User: The target is a bacterial HigA2-like helix-turn-helix domain-containing protein: MSEEQFELVQGSGNVYRDFGDVDADVRQAKALLAAEIIKVLEKEDLSTRDAQVRTGINHSEFVQIRRANLGRFTIDRLISILGSLNQQVEITITTYPRPTDSSPMAS

The starting nanobody, numbered sequentially along its chain, is: QVQLVESGGGLVQAGGSLRLSCAASRRSSNFLSAAWFRQAPGKEREFVAKILIPSDAATYGDSVKGRFTISRDNAEYLVYLQMDSLKPEDTAVYYCAAARGLILGRSAEEYDYWGQGTQVTVSS

The predicted pose of the binder on its target:
């Protein structure tokens, strides 16, 4: 563990790691980007159809994002959608070794 | 089966504080939205607060904004509701709700999982 765990912001954990999901980091990144998209829609009082008018992106993509059906979205696509909503995205990456002693989520 | 259980309700004097907690079963870790609703006797269920779990982005009902805080931690609880500066009109049964999707808006019909509720009574 390369970072101070006591520094964790409450409510910011990766739920997919708690299930031992091997793709947890990718899924968490997509979920975070999707949540940012929904946050923008809510702050601007936009429905999924309003988002289509604003961006030209089919509202069905926004419906899938709301449903968290993110398997067909790449991280690149989600960032591009934020850009279409006039948002800048800054990404900070921190890595540390995977714990070898951890359970019950190691499996 | 995923179950939600609220705790922390009780009797408190006006101006006081309470913190509600909502526990979810271990198998519920795919929730991406959590919310609190309340219902006073004879009234419609009212939106209180919502959090988008990946980002912790929160939305509040107008009657509680500035007094209530929805939050989470990475422990076994799904979500908390810190209630400060309580008023008699906050008296209600408070319900925890959750969804696997990223809920847009304040509608109770968007939530698939509900707790049984916990009573909060604010005396004058």

Reply: All structures and binding effects discussed here are predicted by computation, not measured.

User: What do Ile103Met and Gly105Arg do in CDR3? Ile103 grazes the target's Ile38 and Glu42, and the Gly105 backbone hydrogen-bonds to Glu42.

Reply: Predicted binding is greatly reduced, and no reliable pose emerges. Arginine might seem a good partner for glutamate, but a backbone this close to the target may leave little room for a side chain. Either mutation could be responsible.

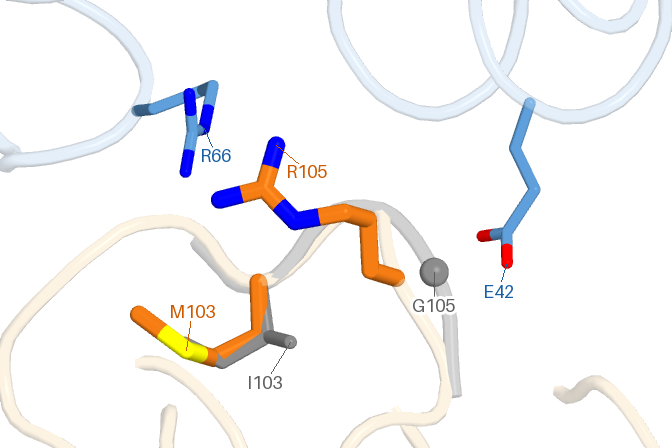
Gly105Arg and Ile103Met overlaid on the parent's pose near Glu42 and Arg66, with old side chains gray, new ones orange and target residues blue. Dashes in these pictures mark polar contacts in a single prediction; the description keeps to bonds found in a majority of the models.

User: What about Leu102Val? This CDR3 leucine rests against the target's Ala34, Ala35 and Ile38, and forms a backbone-to-backbone hydrogen bond with Arg66.

Reply: Predicted affinity decreases sharply, with no dependable placement of the nanobody. Valine is also hydrophobic, but it is shorter and branches next to the backbone, so it probably cannot reach across this patch.

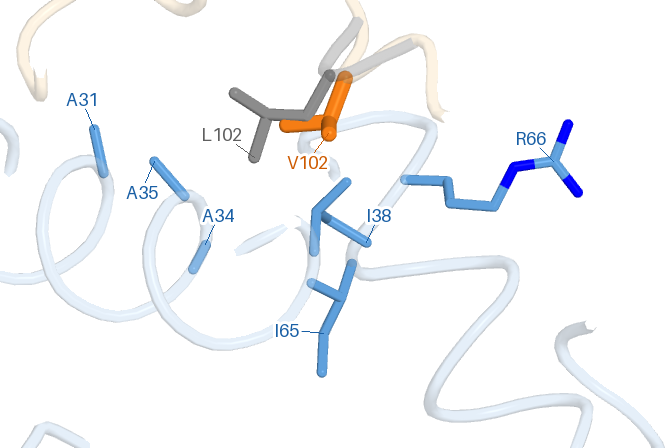
Leu102Val overlaid on the parent's pose near target Ala34, Ala35, Ile38 and Arg66.

User: And Ser55Ile in CDR2? The serine only brushes the target's Leu32, Ala35 and Glu36.

Reply: Predicted binding is improved, and this variant becomes the parent. Ile55 packs against all three residues and Lys39. Nearby, the binder's Leu52 gains contact with Lys39, and Pro54 with target Leu32. The larger nonpolar side chain likely covers helix surface that serine left open, including the hydrocarbon portions of the charged residues.

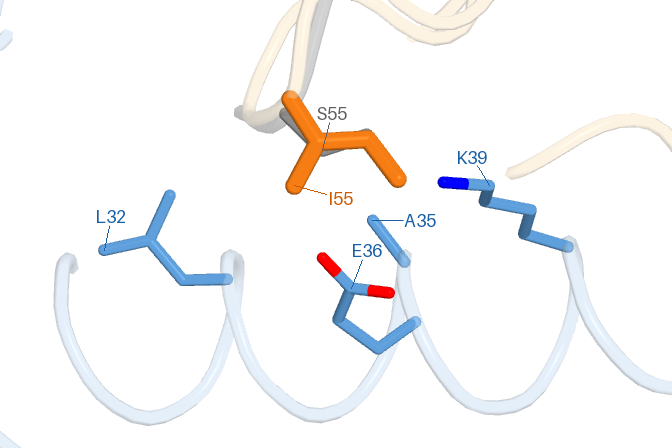
Ser55Ile beside target Leu32, Ala35, Glu36 and Lys39.

User: How does Leu102Arg fare, replacing the leucine that lies on target Ala34, Ala35 and Ile38?

Reply: There is a large decrease in predicted affinity, and the pose becomes uncertain. Arginine would bring a charge onto a nonpolar patch, close to the target's own positive Arg66, which is probably costly.

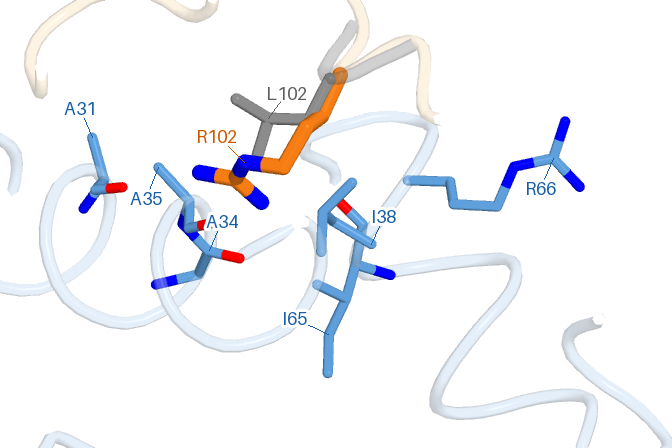
Leu102Arg overlaid on the parent's pose near target Ala34, Ala35, Ile38 and Arg66.

User: Suppose Arg27Gln is paired with Ile55Val. Arg27, in CDR1, touches target Val9 and forms a salt bridge with Asp18, while Ile55 covers target Leu32, Ala35, Glu36 and Lys39.

Reply: Predicted binding is much reduced, leaving no trustworthy model of the complex. Glutamine removes a charge and valine trims the helix-facing side chain by one carbon, but their effects cannot be separated here.

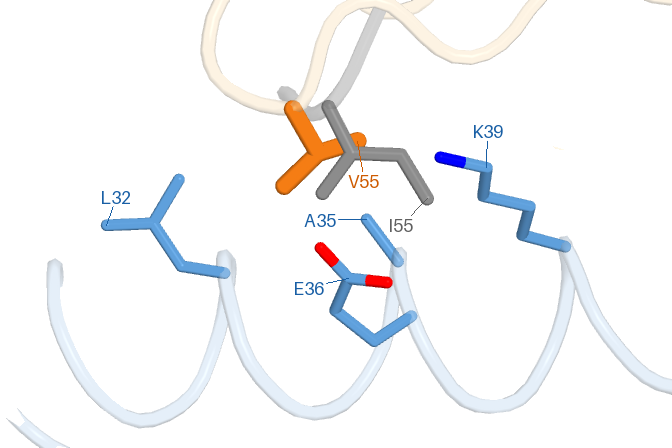
Ile55Val beside target Leu32, Ala35, Glu36 and Lys39.

User: What happens with Arg27Tyr and Leu32Ile, both in CDR1? Arg27 contacts target Val9 and Asp18, and the binder's Leu32 lightly touches target Tyr16 and Ala68.

Reply: Predicted affinity decreases steeply, and the nanobody finds no convincing position. An aromatic ring or the altered branching might disturb the loop's shape, though the contacts don't reveal the cause.

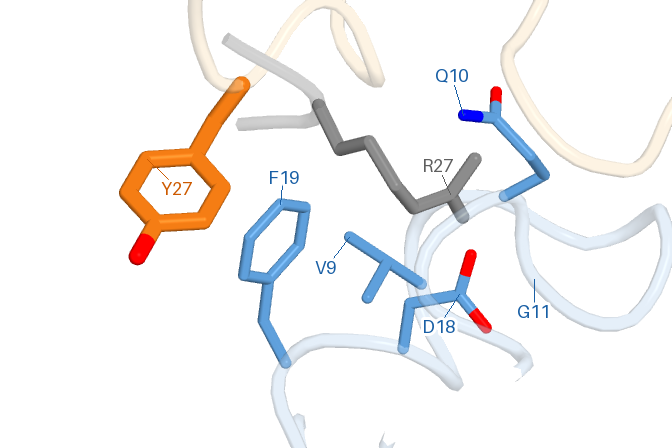
Arg27Tyr overlaid on the parent's pose near target Val9, Gln10, Asp18 and Phe19.

User: How about Ser28Phe with Leu104Ala? Ser28 in CDR1 sits against target Phe19, and Leu104 in CDR3 packs on Ile38, Leu41, Glu42 and Arg66.

Reply: Predicted binding is essentially unchanged, so the parent stays. Phe28 makes no lasting contact, and Ala104 only skims Ile38, Glu42 and Arg66. The contacts don't explain why losing so much packing costs so little.

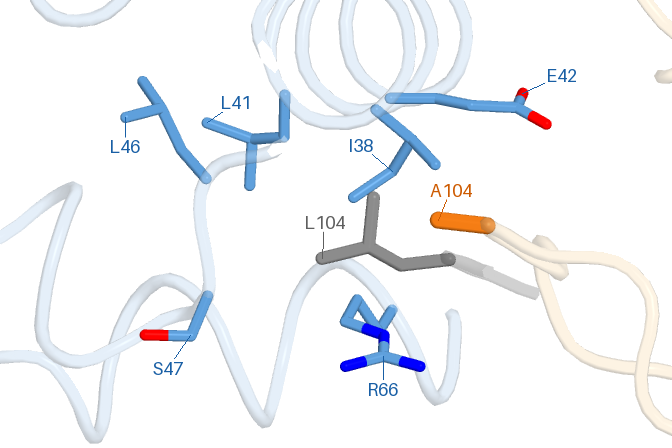
Leu104Ala beside target Ile38, Leu41, Glu42 and Arg66.

User: What do Leu52Gln and Pro54Phe do in CDR2? Leu52 lies against target Ile38 and Lys39, and Pro54 against target Ala31, Leu32 and Ala35.

Reply: They greatly reduce predicted binding, and no credible pose remains. Glutamine puts a polar group against Ile38, while phenylalanine replaces a compact, rigid residue with a bulky one. Either could spoil the fit to the helix.

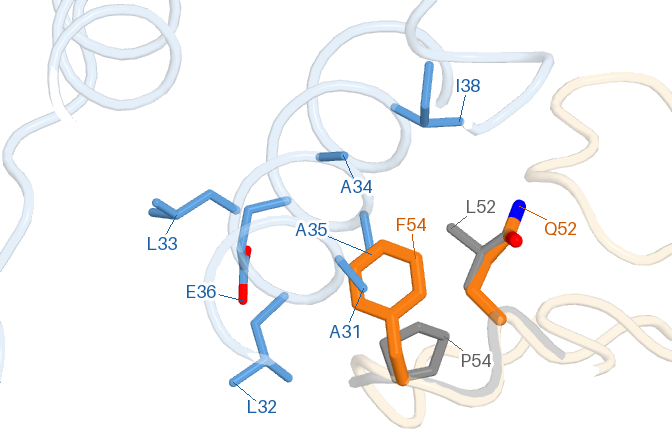
Pro54Phe and Leu52Gln overlaid on the parent's pose near target Ala31, Leu32, Ala35 and Ile38.

User: And Leu102Asp with Gly105His? Leu102 covers target Ala34, Ala35 and Ile38, while Gly105 just touches Glu42 in this parent.

Reply: Predicted affinity decreases heavily, with no reliable binding mode. Aspartate is poorly suited to a nonpolar surface, and histidine may crowd the space that glycine leaves free. The blame could lie with one or both.

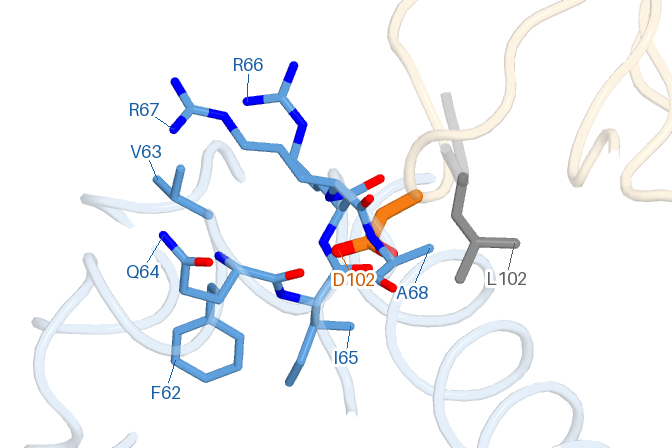
Leu102Asp overlaid on the parent's pose near target Ile65, Arg66, Arg67 and Ala68.

User: What about Leu102Pro? Besides its side-chain packing, the leucine has that backbone hydrogen bond with target Arg66.

Reply: Predicted binding is severely reduced, and the complex cannot be modelled with confidence. Proline has less reach, constrains the loop and lacks a backbone NH, so it may compromise both packing and hydrogen bonding.

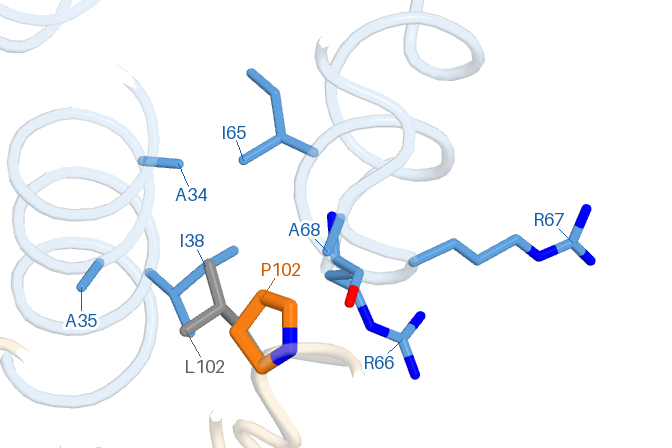
Leu102Pro overlaid on the parent's pose near target Ala34, Ala35, Ile38 and Arg66.

User: How do Thr59Ser and Leu102Phe fare together? Thr59 in CDR2 grazes target Glu42, and Leu102 contacts Ala34, Ala35, Ile38 and the Arg66 backbone.

Reply: Predicted affinity stays about the same, and the parent is kept. Ser59 still grazes Glu42. Phe102 retains leucine's contacts, including the hydrogen bond, and adds Ala31 and Ala68, while the binder's Pro54 loses its packing on Ala35. The patch seems to accept a phenyl ring, perhaps at a neighbor's expense.

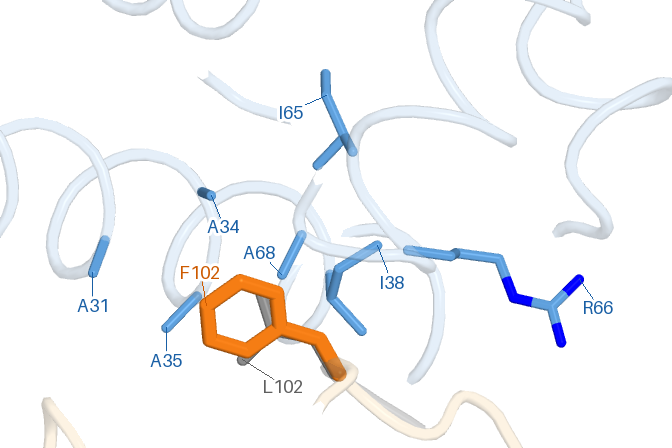
Leu102Phe beside target Ala31, Ala34, Ala35, Ile38, Arg66 and Ala68.

User: What does Arg27Thr do alone, given the arginine's packing on target Val9 and salt bridge with Asp18?

Reply: It leaves predicted binding effectively unchanged and is not carried forward. Thr27 has no persistent target contact, so the salt bridge appears dispensable. Its loss alone is therefore unlikely to explain the earlier Arg27Gln and Arg27Tyr variants, each of which carried a second mutation.

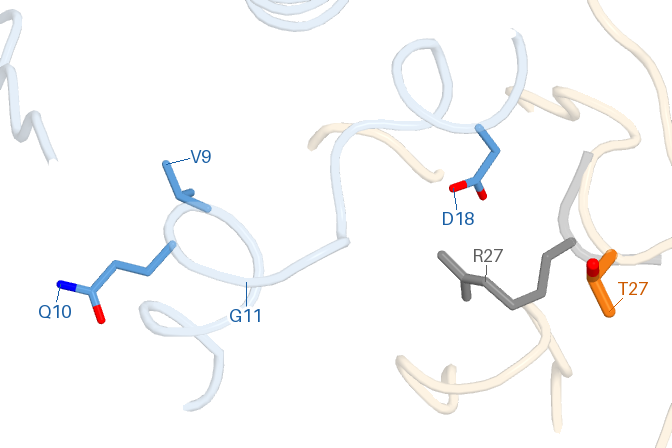
Arg27Thr beside target Val9, Gln10, Gly11 and Asp18.

User: What about Ser28Asn with Asn30Gly in CDR1? Ser28 leans on target Phe19, and Asn30 now only brushes Val15, Tyr16 and Phe19.

Reply: Predicted affinity increases, making this the new parent. Asn28 keeps the Phe19 contact, and Gly30 just touches Val15. Added contacts don't account for the gain. Glycine may let the loop settle more comfortably, but neither mutation can be credited individually.

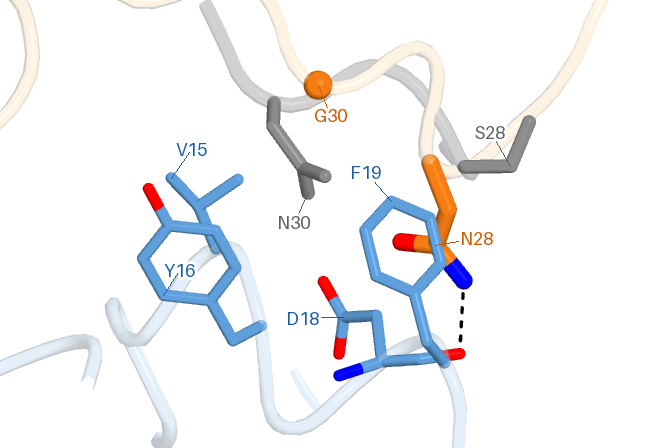
Ser28Asn and Asn30Gly beside target Val15, Tyr16, Asp18 and Phe19.

User: And if that asparagine, which packs on target Phe19, is changed by Asn28Lys?

Reply: Predicted binding holds roughly steady, so Asn28 stays. Lys28 rests against Asp18 instead of Phe19, possibly trading one modest contact for another. The position seems fairly permissive.

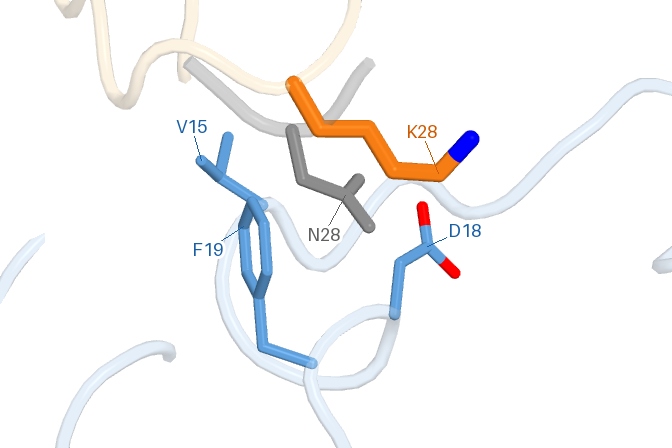
Asn28Lys beside target Val15, Asp18 and Phe19.

User: How does Leu102Trp fare? In this parent, Leu102 packs on target Ala34, Ala35, Ile38 and Arg66 and keeps its backbone hydrogen bond.

Reply: Predicted affinity decreases markedly, and no well-defined pose is found. Phenylalanine was accommodated in an earlier parent, so tryptophan's double ring is probably too large for the site.

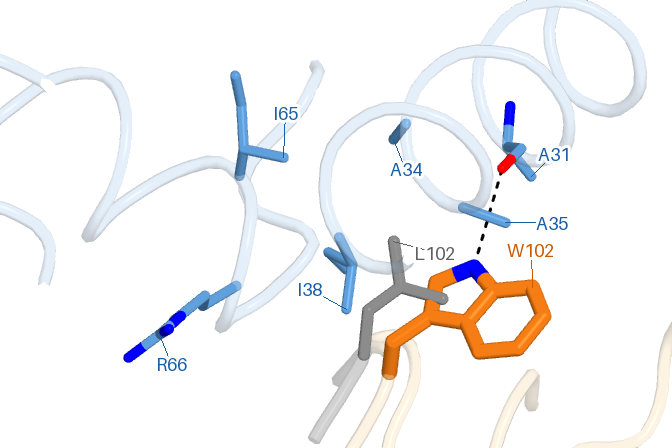
Leu102Trp overlaid near target Ala31, Ala34, Ala35, Ile38 and Arg66.

User: What do Ser29Leu and Thr59Ala do? Ser29 in CDR1 has no stable target contact, and Thr59 now packs against target Glu42.

Reply: Predicted binding is reduced. Neither Leu29 nor Ala59 holds a contact with the target. Serine was tolerated at position 59, so a hydroxyl near Glu42 may help, although Leu29 could instead be unsettling CDR1.

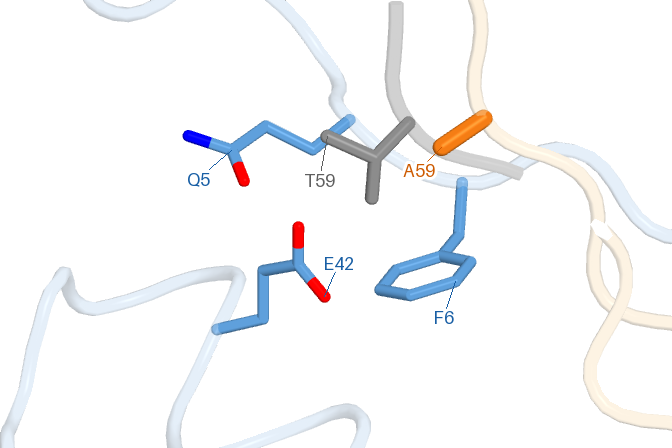
Thr59Ala with target Gln5, Phe6 and Glu42.

User: What about Gly30Phe with Lys50Tyr? Gly30 lightly touches target Val15, and Lys50 in CDR2 forms a salt bridge with Glu42.

Reply: The pair brings a large decrease in predicted affinity. Phe30 packs against Val15 and Phe19, but Tyr50 only skims Glu42. The lost charge pair is a plausible cause, though a bulky residue at position 30 may also strain the loop.

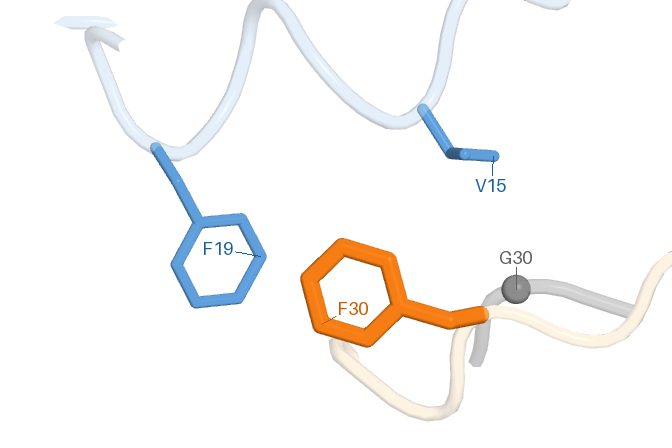
Gly30Phe beside target Val15 and Phe19.

User: And Lys50Gln by itself, replacing the lysine paired with target Glu42?

Reply: Predicted binding is strongly reduced. Gln50 makes no consistent contact and the pose shifts: the binder's Leu52 loses its packing on Lys39, and Leu104 loses Leu41 and Arg66. A neutral polar side chain apparently cannot replace the positive charge, which seems to hold both CDR2 and CDR3 in place.

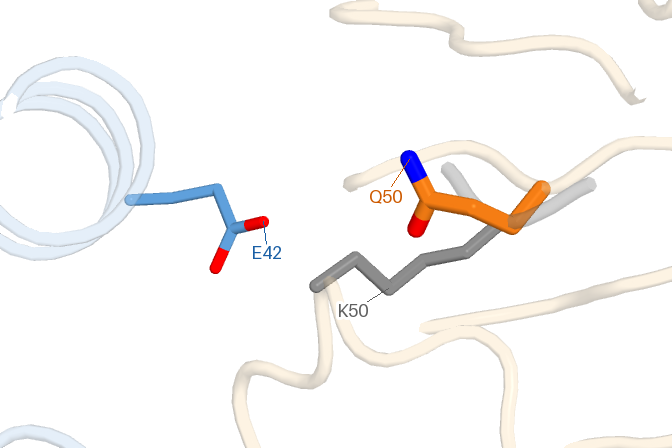
Lys50Gln beside target Glu42.

User: Which design comes out best overall?

Reply: The one carrying Ser55Ile, Ser28Asn and Asn30Gly. Its predicted binding is greatly improved over the start, and its interface is modelled with confidence.

Its sequence is: QVQLVESGGGLVQAGGSLRLSCAASRRNSGFLSAAWFRQAPGKEREFVAKILIPIDAATYGDSVKGRFTISRDNAEYLVYLQMDSLKPEDTAVYYCAAARGLILGRSAEEYDYWGQGTQVTVSS

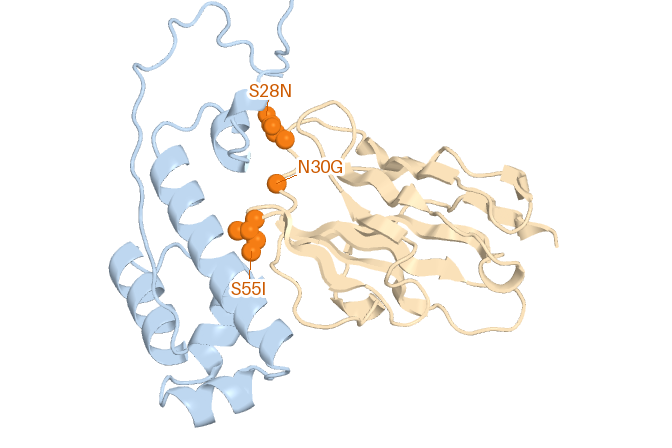
The final complex, with the target pale blue, the binder pale orange and side chains that differ from the start as orange spheres.

User: What does this target want from a binder?

Reply: The predictions favor nonpolar coverage of the target helix from Ala31 to Glu42, anchored by a positive charge. Binder Lys50 supplies that charge opposite Glu42, with Thr59 and the Gly105 backbone alongside. Position 102 needs a hydrophobic side chain of suitable size, leucine or possibly phenylalanine, to cover Ala34, Ala35 and Ile38 while its backbone bonds to Arg66. Isoleucine at 55 extends the packing of Leu52 and Pro54.

Binder Glu110 also pairs with Arg66, and framework Asn74 hydrogen-bonds to the target's Gln10 backbone, though neither is varied. Positions 27, 28 and 104 tolerate some substitutions, and CDR1 does best with Asn28 and Gly30 together.

The predictions argue against removing the charge at 50, or placing short, charged or oversized residues or proline at 102. Bulk at 54 or 105 and polarity at 52 also look unfavorable, although that evidence comes only from paired mutations.